# Design review: a nanobody against a bacterial DUF2281 protein

A tyrosine ringed by acidic side chains marks this site on the target, a bacterial DUF2281 domain-containing protein. The surface is mostly helical, bordered by a tail of mixed hydrophobic and acidic residues. Every structure and binding effect described here is a computed estimate, and none has been measured.

Target sequence: MLPTFNADKNLETALLKLLERYSLEDIVETLYGYTDLQAELAKILQQDQAAANWDRQADALNIACEMLHEIYDDELDYLID

Starting nanobody (VHH): ELQLVESGGGLVQAGGSLTVSCAASGDIFNLLIMGWSRQAPGKERELVAEINRRGGTKYADTVKGRFTISRDNAKNTLYLQMNSLKPEDTAMYYCAARRPGGRRPENYHWGQGTQVTVSG

Co-folded model of the target and the binder:
């Protein structure tokens, strides 16, 4: 049988490549943004259970962002053109 | 289109307090990371504070303990309470907005600014 693509191995490889280019803080903040958006969309669509689930995930990721922020030194250089 | 309008700047004595505000237009305010930057004459623009929709904050070391960022998501309004002001805080203060995912220049939108001048 030819080698088959393993989703778990592909996910790990993709994450490792992202971590070479982006800080962990930026990646986690992106995931926060995604879950926050999904919660808002679910509220607009009046999908109360989905909105609650997305809210809990966004809250957890917000906590992770706050903790990572206290670890990483975010330089102000990003605001300079 | 997102529009950001700052207000509340002015002249204040060293040691004093001032609150600046930013009114944001558009439906997307709640999804944005809101913040304040400042630029003094002859200096580079610097981040002062940021806040996400869920209350997560970040402050520049130079303002920690003196400044408090807050937002009212129902009113699409952002605030910066500035206490214990120093002459070094004199700058044009700009409302800022970006999407989550990092502080990249292309992700930012800016207001036109409000002047804060600290004398003494």
């Amino acid at each position: 049988m030819l080698p088959t693509f393993n989703a778990d191995k592909n996910l790990e490889t993709a994450l490792l490549k992202l971590l070479e280019r982006y800080s962990l803080e930026d990646i986690v903040e992106t995931l926060y943004g995604y879950t926050d958006l999904q919660a808002e969309l679910a509220k607009i669509l009046q999908q109360d259970q989905a909105a609650a689930n997305w809210d809990r995930q966004a809250d957890a990721l917000n906590i992770a962002c706050e903790m990572l922020h206290e670890i990483y030194d975010d330089e102000l250089d990003y605001l300079i053109d | 289109e997102l529009q950001l309008v700052e207000s509340g700047g002015g002249l204040v004595q060293a040691g004093g307090s001032l609150t600046v505000s930013c009114a944001a237009s558009g439906d997307i305010f709640n999804l944005l990371i809101m913040g304040w930057s400042r630029q003094a004459p002859g200096k580079e623009r610097e981040l002062v504070a940021e806040i996400n929709r869920r209350g997560g904050t970040k402050y520049a070391d130079t303002v920690k303990g003196r400044f408090t960022i807050s937002r009212d998501n129902a009113k699409n309004t952002l605030y910066l309470q500035m206490n214990s002001l120093k002459p070094e805080d004199t700058a044009m203060y700009y409302c800022a907005a970006r999407r989550p995912g990092g502080r990249r220049p292309e992700n930012y939108h800016w207001g036109q600014g409000t002047q804060v001048t600290v004398s003494g």

Numbering runs sequentially along each chain and follows no antibody scheme. In the starting model, the binder's CDR2 lies against that tyrosine, target Tyr32, and pairs its arginines with nearby carboxylates. CDR3 gathers around target Glu29, while the binder's framework residues Leu47 and Trp110 meet the tail. Each mutant is built on the best design so far, called the template, and judged against it.

## CDR2, CDR3 and the acidic helices

The mutant with serine in place of binder Gly56 is a keeper, predicted to bind better. Glycine at this CDR2 position offers only a backbone hydrogen bond to target Glu66. Serine rests against Glu66 and hydrogen-bonds to both it and target Asn62, so a small hydroxyl side chain appears to suit this polar patch. Ser56 enters the template.

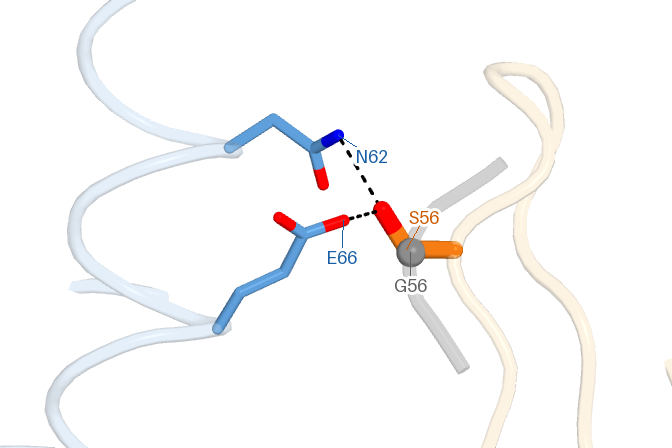
Serine (orange) in place of binder Gly56 (gray), with target Asn62 and Glu66 in blue. In every panel, a dashed line is a polar contact in that particular model; a bond that most other predictions lack is treated as absent in the text.

With leucine in place of binder Lys58 and glutamate in place of Arg103, predicted affinity falls sharply. In the template, CDR2's Lys58 pairs with target Glu25 and leans on His69, while CDR3's Arg103 forms salt bridges to target Glu25, Asp26 and Glu29. The mutant cannot be placed reliably on the target. Repulsion of the new glutamate is plausible, but neither substitution is tested alone.

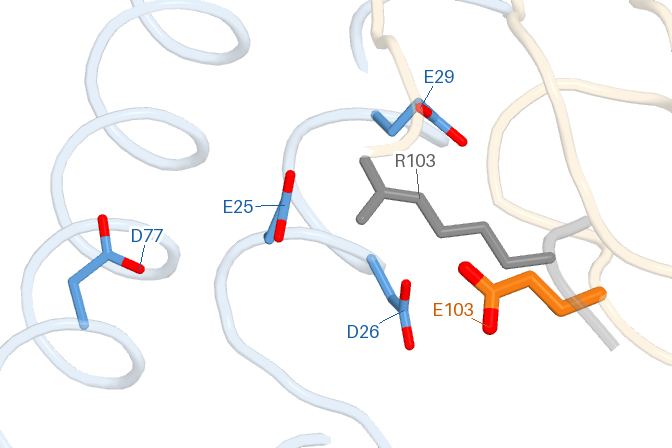
Glutamate in place of binder Arg103, with target Glu25, Asp26, Glu29 and Asp77.

The binder with serine in place of Pro105 is expected to grip the target far less tightly. This CDR3 proline only grazes target Leu79, and serine finds no lasting partner. The binder shifts, and its Leu31, Pro100 and Arg103 lose their packing against target Leu37, Glu29 and Glu25, respectively. Proline's rigid ring may be holding the loop in shape.

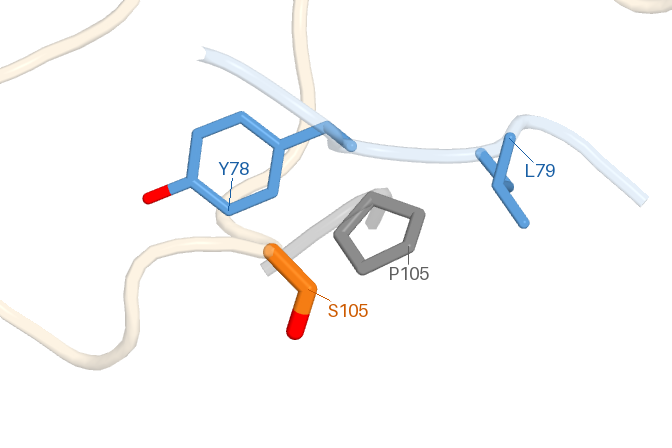
Serine in place of binder Pro105, with target Tyr78 and Leu79.

Threonine in place of binder Ser56 amounts to a neutral change in the prediction. It keeps the hydrogen bond to target Asn62 and still lies against Glu66, but no longer hydrogen-bonds to that glutamate. The extra methyl group brings no evident benefit, and serine stays.

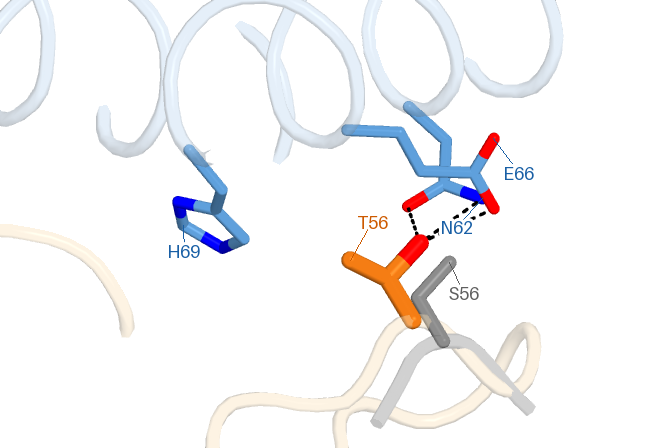
Threonine in place of binder Ser56, with target Asn62, Glu66 and His69.

In terms of predicted binding, tyrosine in place of Arg54 makes the binder far inferior to the template. This CDR2 arginine lies across target Tyr32, Ala58 and Asn62 and forms salt bridges with Asp36, Asp55 and Asp59. The mutant yields no trustworthy complex, probably because a neutral ring cannot satisfy that cluster of aspartates.

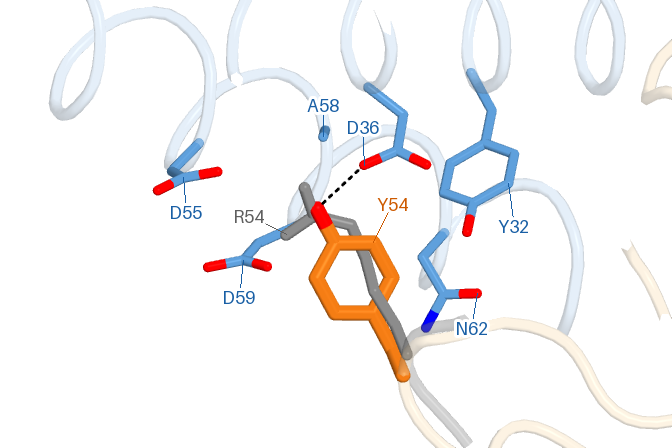
Tyrosine in place of binder Arg54, with target Tyr32, Asp36, Asp55, Ala58, Asp59 and Asn62.

Modelled with the target, the mutant with glycine in place of Arg53 is seemingly a stronger binder. Arginine at this CDR2 position pairs with target Asp36 and Glu40 but also approaches the positive Lys43. Glycine merely brushes target Tyr32, and binder Leu31 gains contact with target Asp36. Relief of repulsion or crowding may outweigh the lost salt bridges, though the contacts do not settle this. Gly53 joins Ser56 in the template.

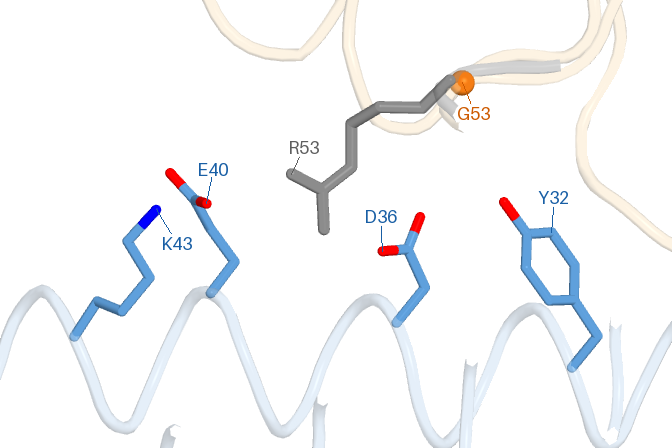
Glycine in place of binder Arg53, with target Tyr32, Asp36, Glu40 and Lys43.

## CDR3 between helix and tail

On this template, the mutant with serine in place of binder Pro105 is one to drop, with much worse predicted binding. Proline's faint contacts with target Ile80 and Asp81 give way to an equally faint one with Tyr78. Despite some new contacts elsewhere, binder Pro100 stops packing against target Glu29, and binder Arg103 loses its salt bridges to target Glu25 and Asp26. The effect again seems to travel through the loop.

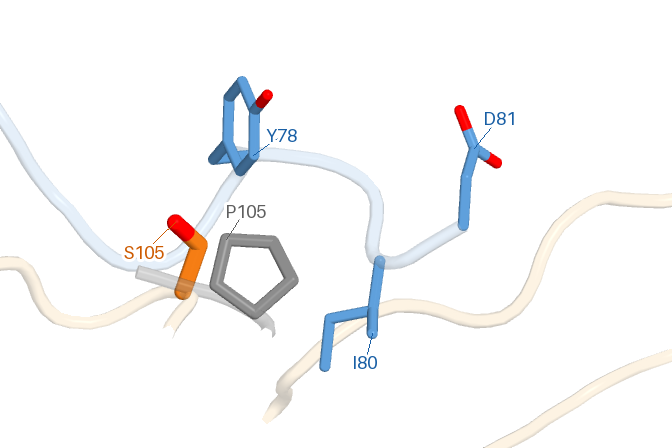
Serine in place of binder Pro105, with target Tyr78, Ile80 and Asp81.

Glutamate in place of binder Gly102, together with aspartate in place of Arg103, sends computed affinity steeply down. Position 102 loses its light touch on target Glu29. Position 103 gives up salt bridges to target Glu25 and Asp26 and packing against Glu75, and now puts a negative charge beside Asp26. Electrostatic mismatch is the likely cause, although each substitution's share is unknown.

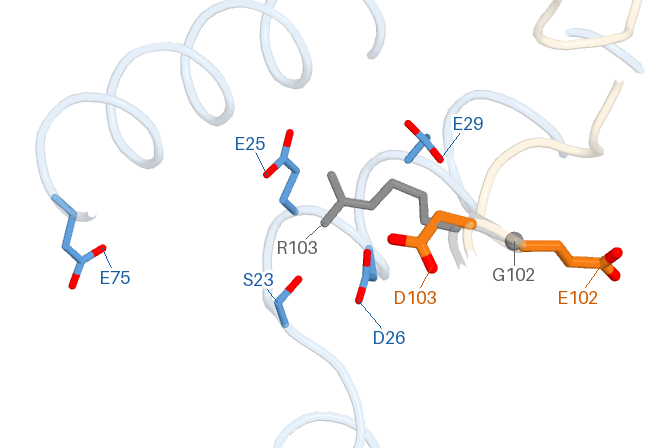
Glutamate in place of binder Gly102 and aspartate in place of Arg103, with target Glu25, Asp26, Glu29 and Glu75.

## The flanks at target Glu40 and the tail

With leucine in place of Ile28 and asparagine in place of Lys58, the binder is predicted to hold the target more tightly. In CDR1, leucine reaches target Glu40, whereas isoleucine has no stable contact. Asparagine gives up lysine's salt bridges to target Glu25 and Glu29, keeps its packing against His69 and Leu76, and adds a hydrogen bond to His69. CDR3 also adjusts, with Arg103 trading its salt bridges for contact with target Leu76. Either substitution could supply the gain, and both enter the template.

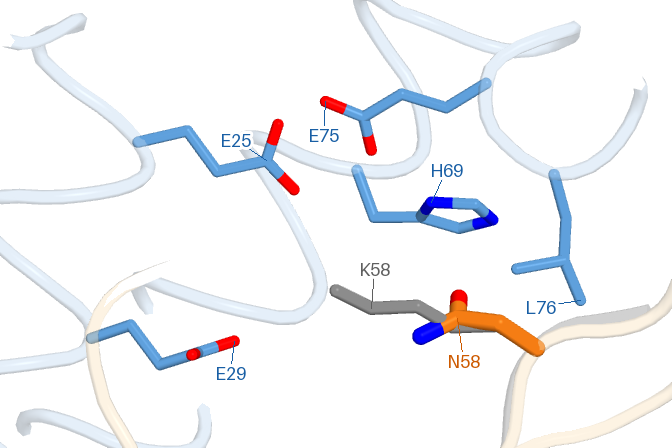
Asparagine in place of binder Lys58, with target Glu25, Glu29, His69, Glu75 and Leu76.

Serine in place of binder Pro105, made on the updated template, is a large predicted setback. Here proline sits directly against target Ile80, and without it no dependable binding arrangement emerges. Lost hydrophobic contact may add to the suspected loosening of the loop.

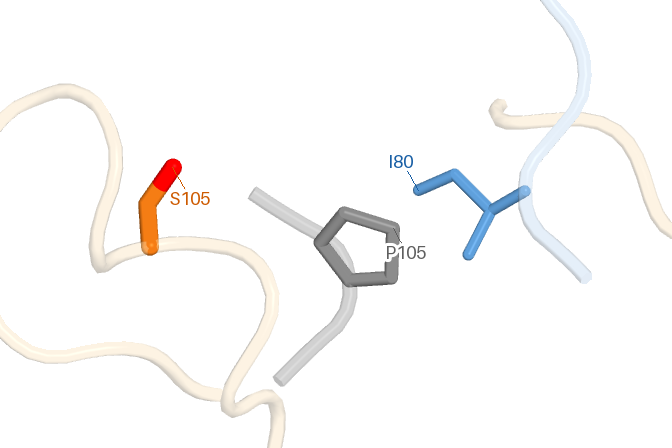
Serine in place of binder Pro105, laid onto the template's pose beside target Ile80.

Phenylalanine in place of both Leu28 and Tyr108 leaves the binder well below the template in expected binding. Leu28 touches target Glu40 in the template, while CDR3's Tyr108 has no consistent target partner. The mutant's placement is too uncertain to interpret, so the fault could lie with added bulk in CDR1, the missing hydroxyl in CDR3, or both.

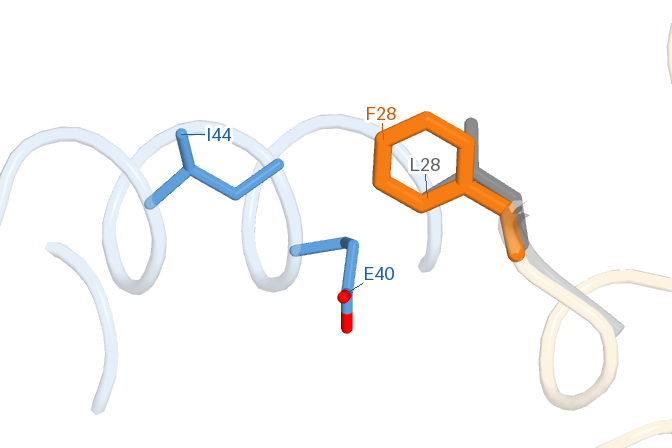
Phenylalanine in place of binder Leu28, laid onto the template's pose beside target Glu40 and Ile44.

## The face around target Glu29 and Tyr32

In the modelled complex, the mutant with lysine in place of Gly102 seems about equal to the template as a binder. Glycine's backbone hydrogen bond to target Glu29 gives way to a glancing contact. Binder Arg103 gains a salt bridge to target Glu25 as binder Arg104 loses one to target Asp26. These exchanges may cancel, and glycine stays.

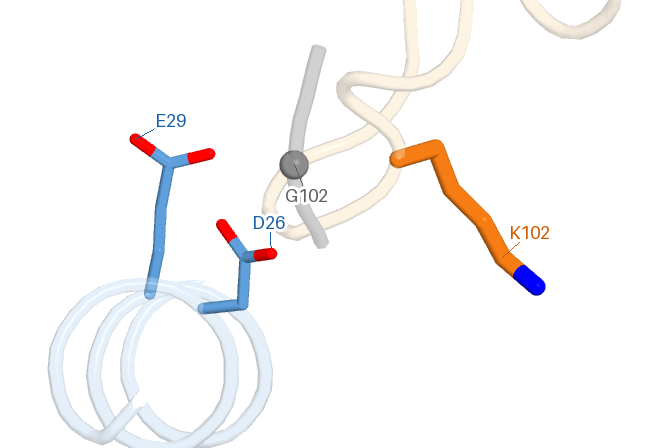
Lysine in place of binder Gly102, with target Asp26 and Glu29.

The mutant with threonine in place of binder Gly53 and glycine in place of Tyr59 is set aside, as it is predicted to bind worse. Threonine adds hydrogen bonds to target Tyr32 and Asp36, while position 59 loses a marginal contact with target Leu76. Both flanks suffer: binder Leu28 leaves target Glu40, and framework Glu44 and Arg45 lose contacts with target Leu79 and Ile80. Either CDR2 substitution might alter how the binder sits.

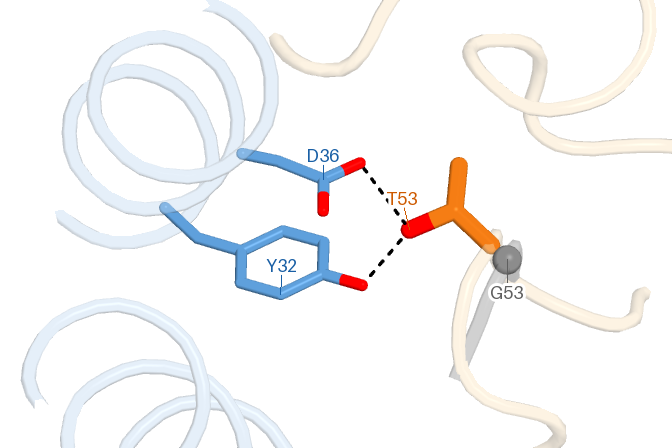
Threonine in place of binder Gly53, with target Tyr32 and Asp36.

With leucine in place of binder Arg104, predicted affinity is essentially flat. Arginine lies against target Tyr22 and pairs with Asp26, whereas leucine makes no persistent contact. Gains elsewhere, including a hydrogen bond from binder Arg99 to the backbone of target Gly33, may compensate. Arg104 looks dispensable but remains in the template.

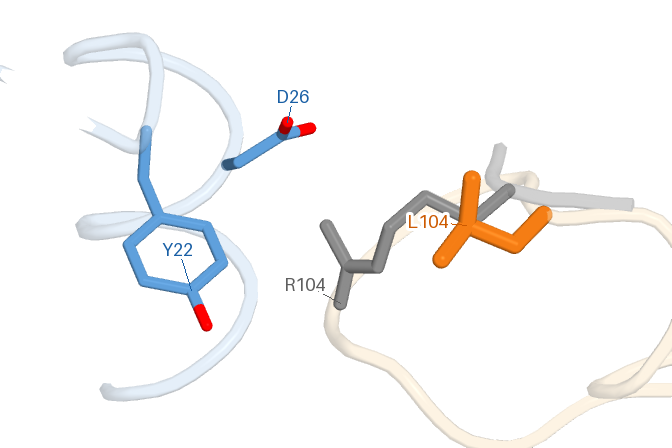
Leucine in place of binder Arg104, with target Tyr22 and Asp26.

The binder with tryptophan in place of Asn52 and isoleucine in place of Arg104 has a far weaker computed grip. In CDR2, tryptophan keeps contact with target Tyr32 and reaches Glu29, but forfeits asparagine's hydrogen bond to target Asn62. Isoleucine loses the arginine's contacts, and the backbone hydrogen bond between binder Arg45 and target Ile80 disappears. Since leucine is tolerated at 104, the bulky tryptophan is the likelier cause, though it is not tested alone.

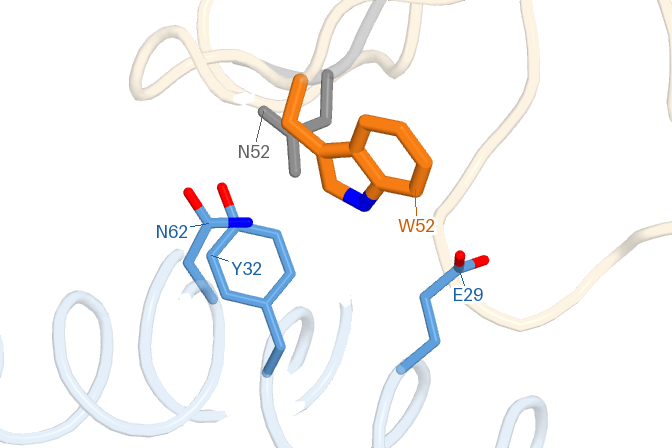
Tryptophan in place of binder Asn52, with target Glu29, Tyr32 and Asn62.

Histidine in place of binder Leu31 comes out as a neutral change in the model. Both side chains at this CDR1 position rest on target Asp36, Leu37 and Glu40. Histidine adds a hydrogen bond to Asp36, but binder Leu28 and Asn30 lose their contacts with target Glu40, which may offset it. Leucine stays.

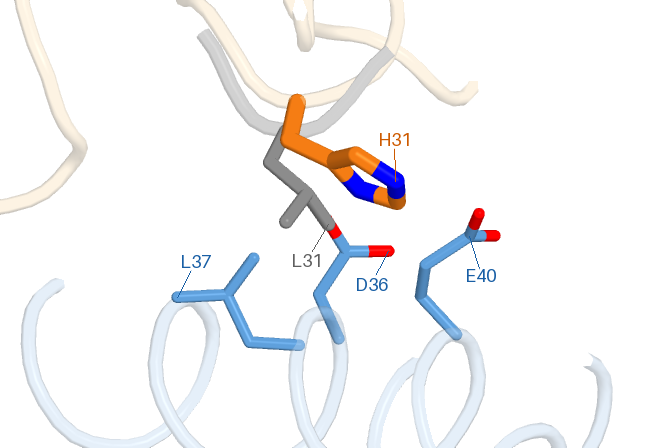
Histidine in place of binder Leu31, with target Asp36, Leu37 and Glu40.

## The whole interface

The best design carries leucine in place of Ile28, glycine in place of Arg53, serine in place of Gly56 and asparagine in place of Lys58. It is predicted to bind far better than the starting nanobody, and its interface is modelled with moderate confidence.

Final sequence: ELQLVESGGGLVQAGGSLTVSCAASGDLFNLLIMGWSRQAPGKERELVAEINGRGSTNYADTVKGRFTISRDNAKNTLYLQMNSLKPEDTAMYYCAARRPGGRRPENYHWGQGTQVTVSG

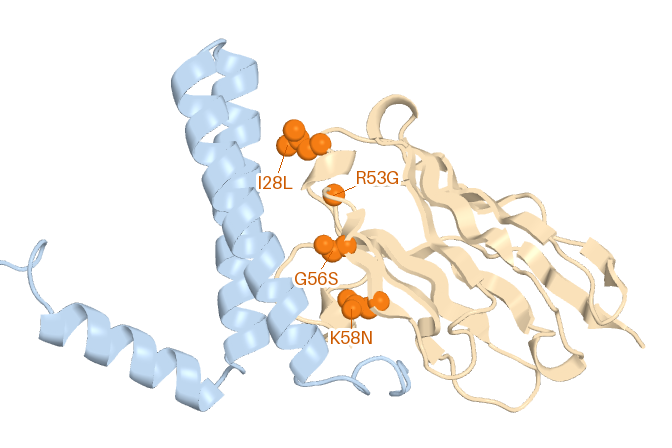
The final complex, with the target pale blue, the binder pale orange and the side chains that differ from the start as orange spheres.

The predictions favor a binder with arginine at 54, facing the aspartates around target Tyr32, and compact neighbors: asparagine at 52, glycine at 53 and serine or threonine at 56. In CDR3 they consistently prefer proline to serine at 105, while Arg98 and the stretch from Pro100 to Gly102 engage target Glu29. On the flanks, binder Leu28 and Asn58 are favored as a pair, and position 31 accepts leucine or histidine. Framework Arg45, Leu47 and Trp110 hold the target's tail in the model, though no mutant tests them.

The predictions argue against acidic residues around binder positions 102 and 103 and suggest caution with large aromatics at 28 and 52, all on the evidence of paired substitutions. Even on so acidic a target, they reward positive charge only in particular places: it appears critical at binder position 54, optional at 102 and 104, and less useful than glycine at 53.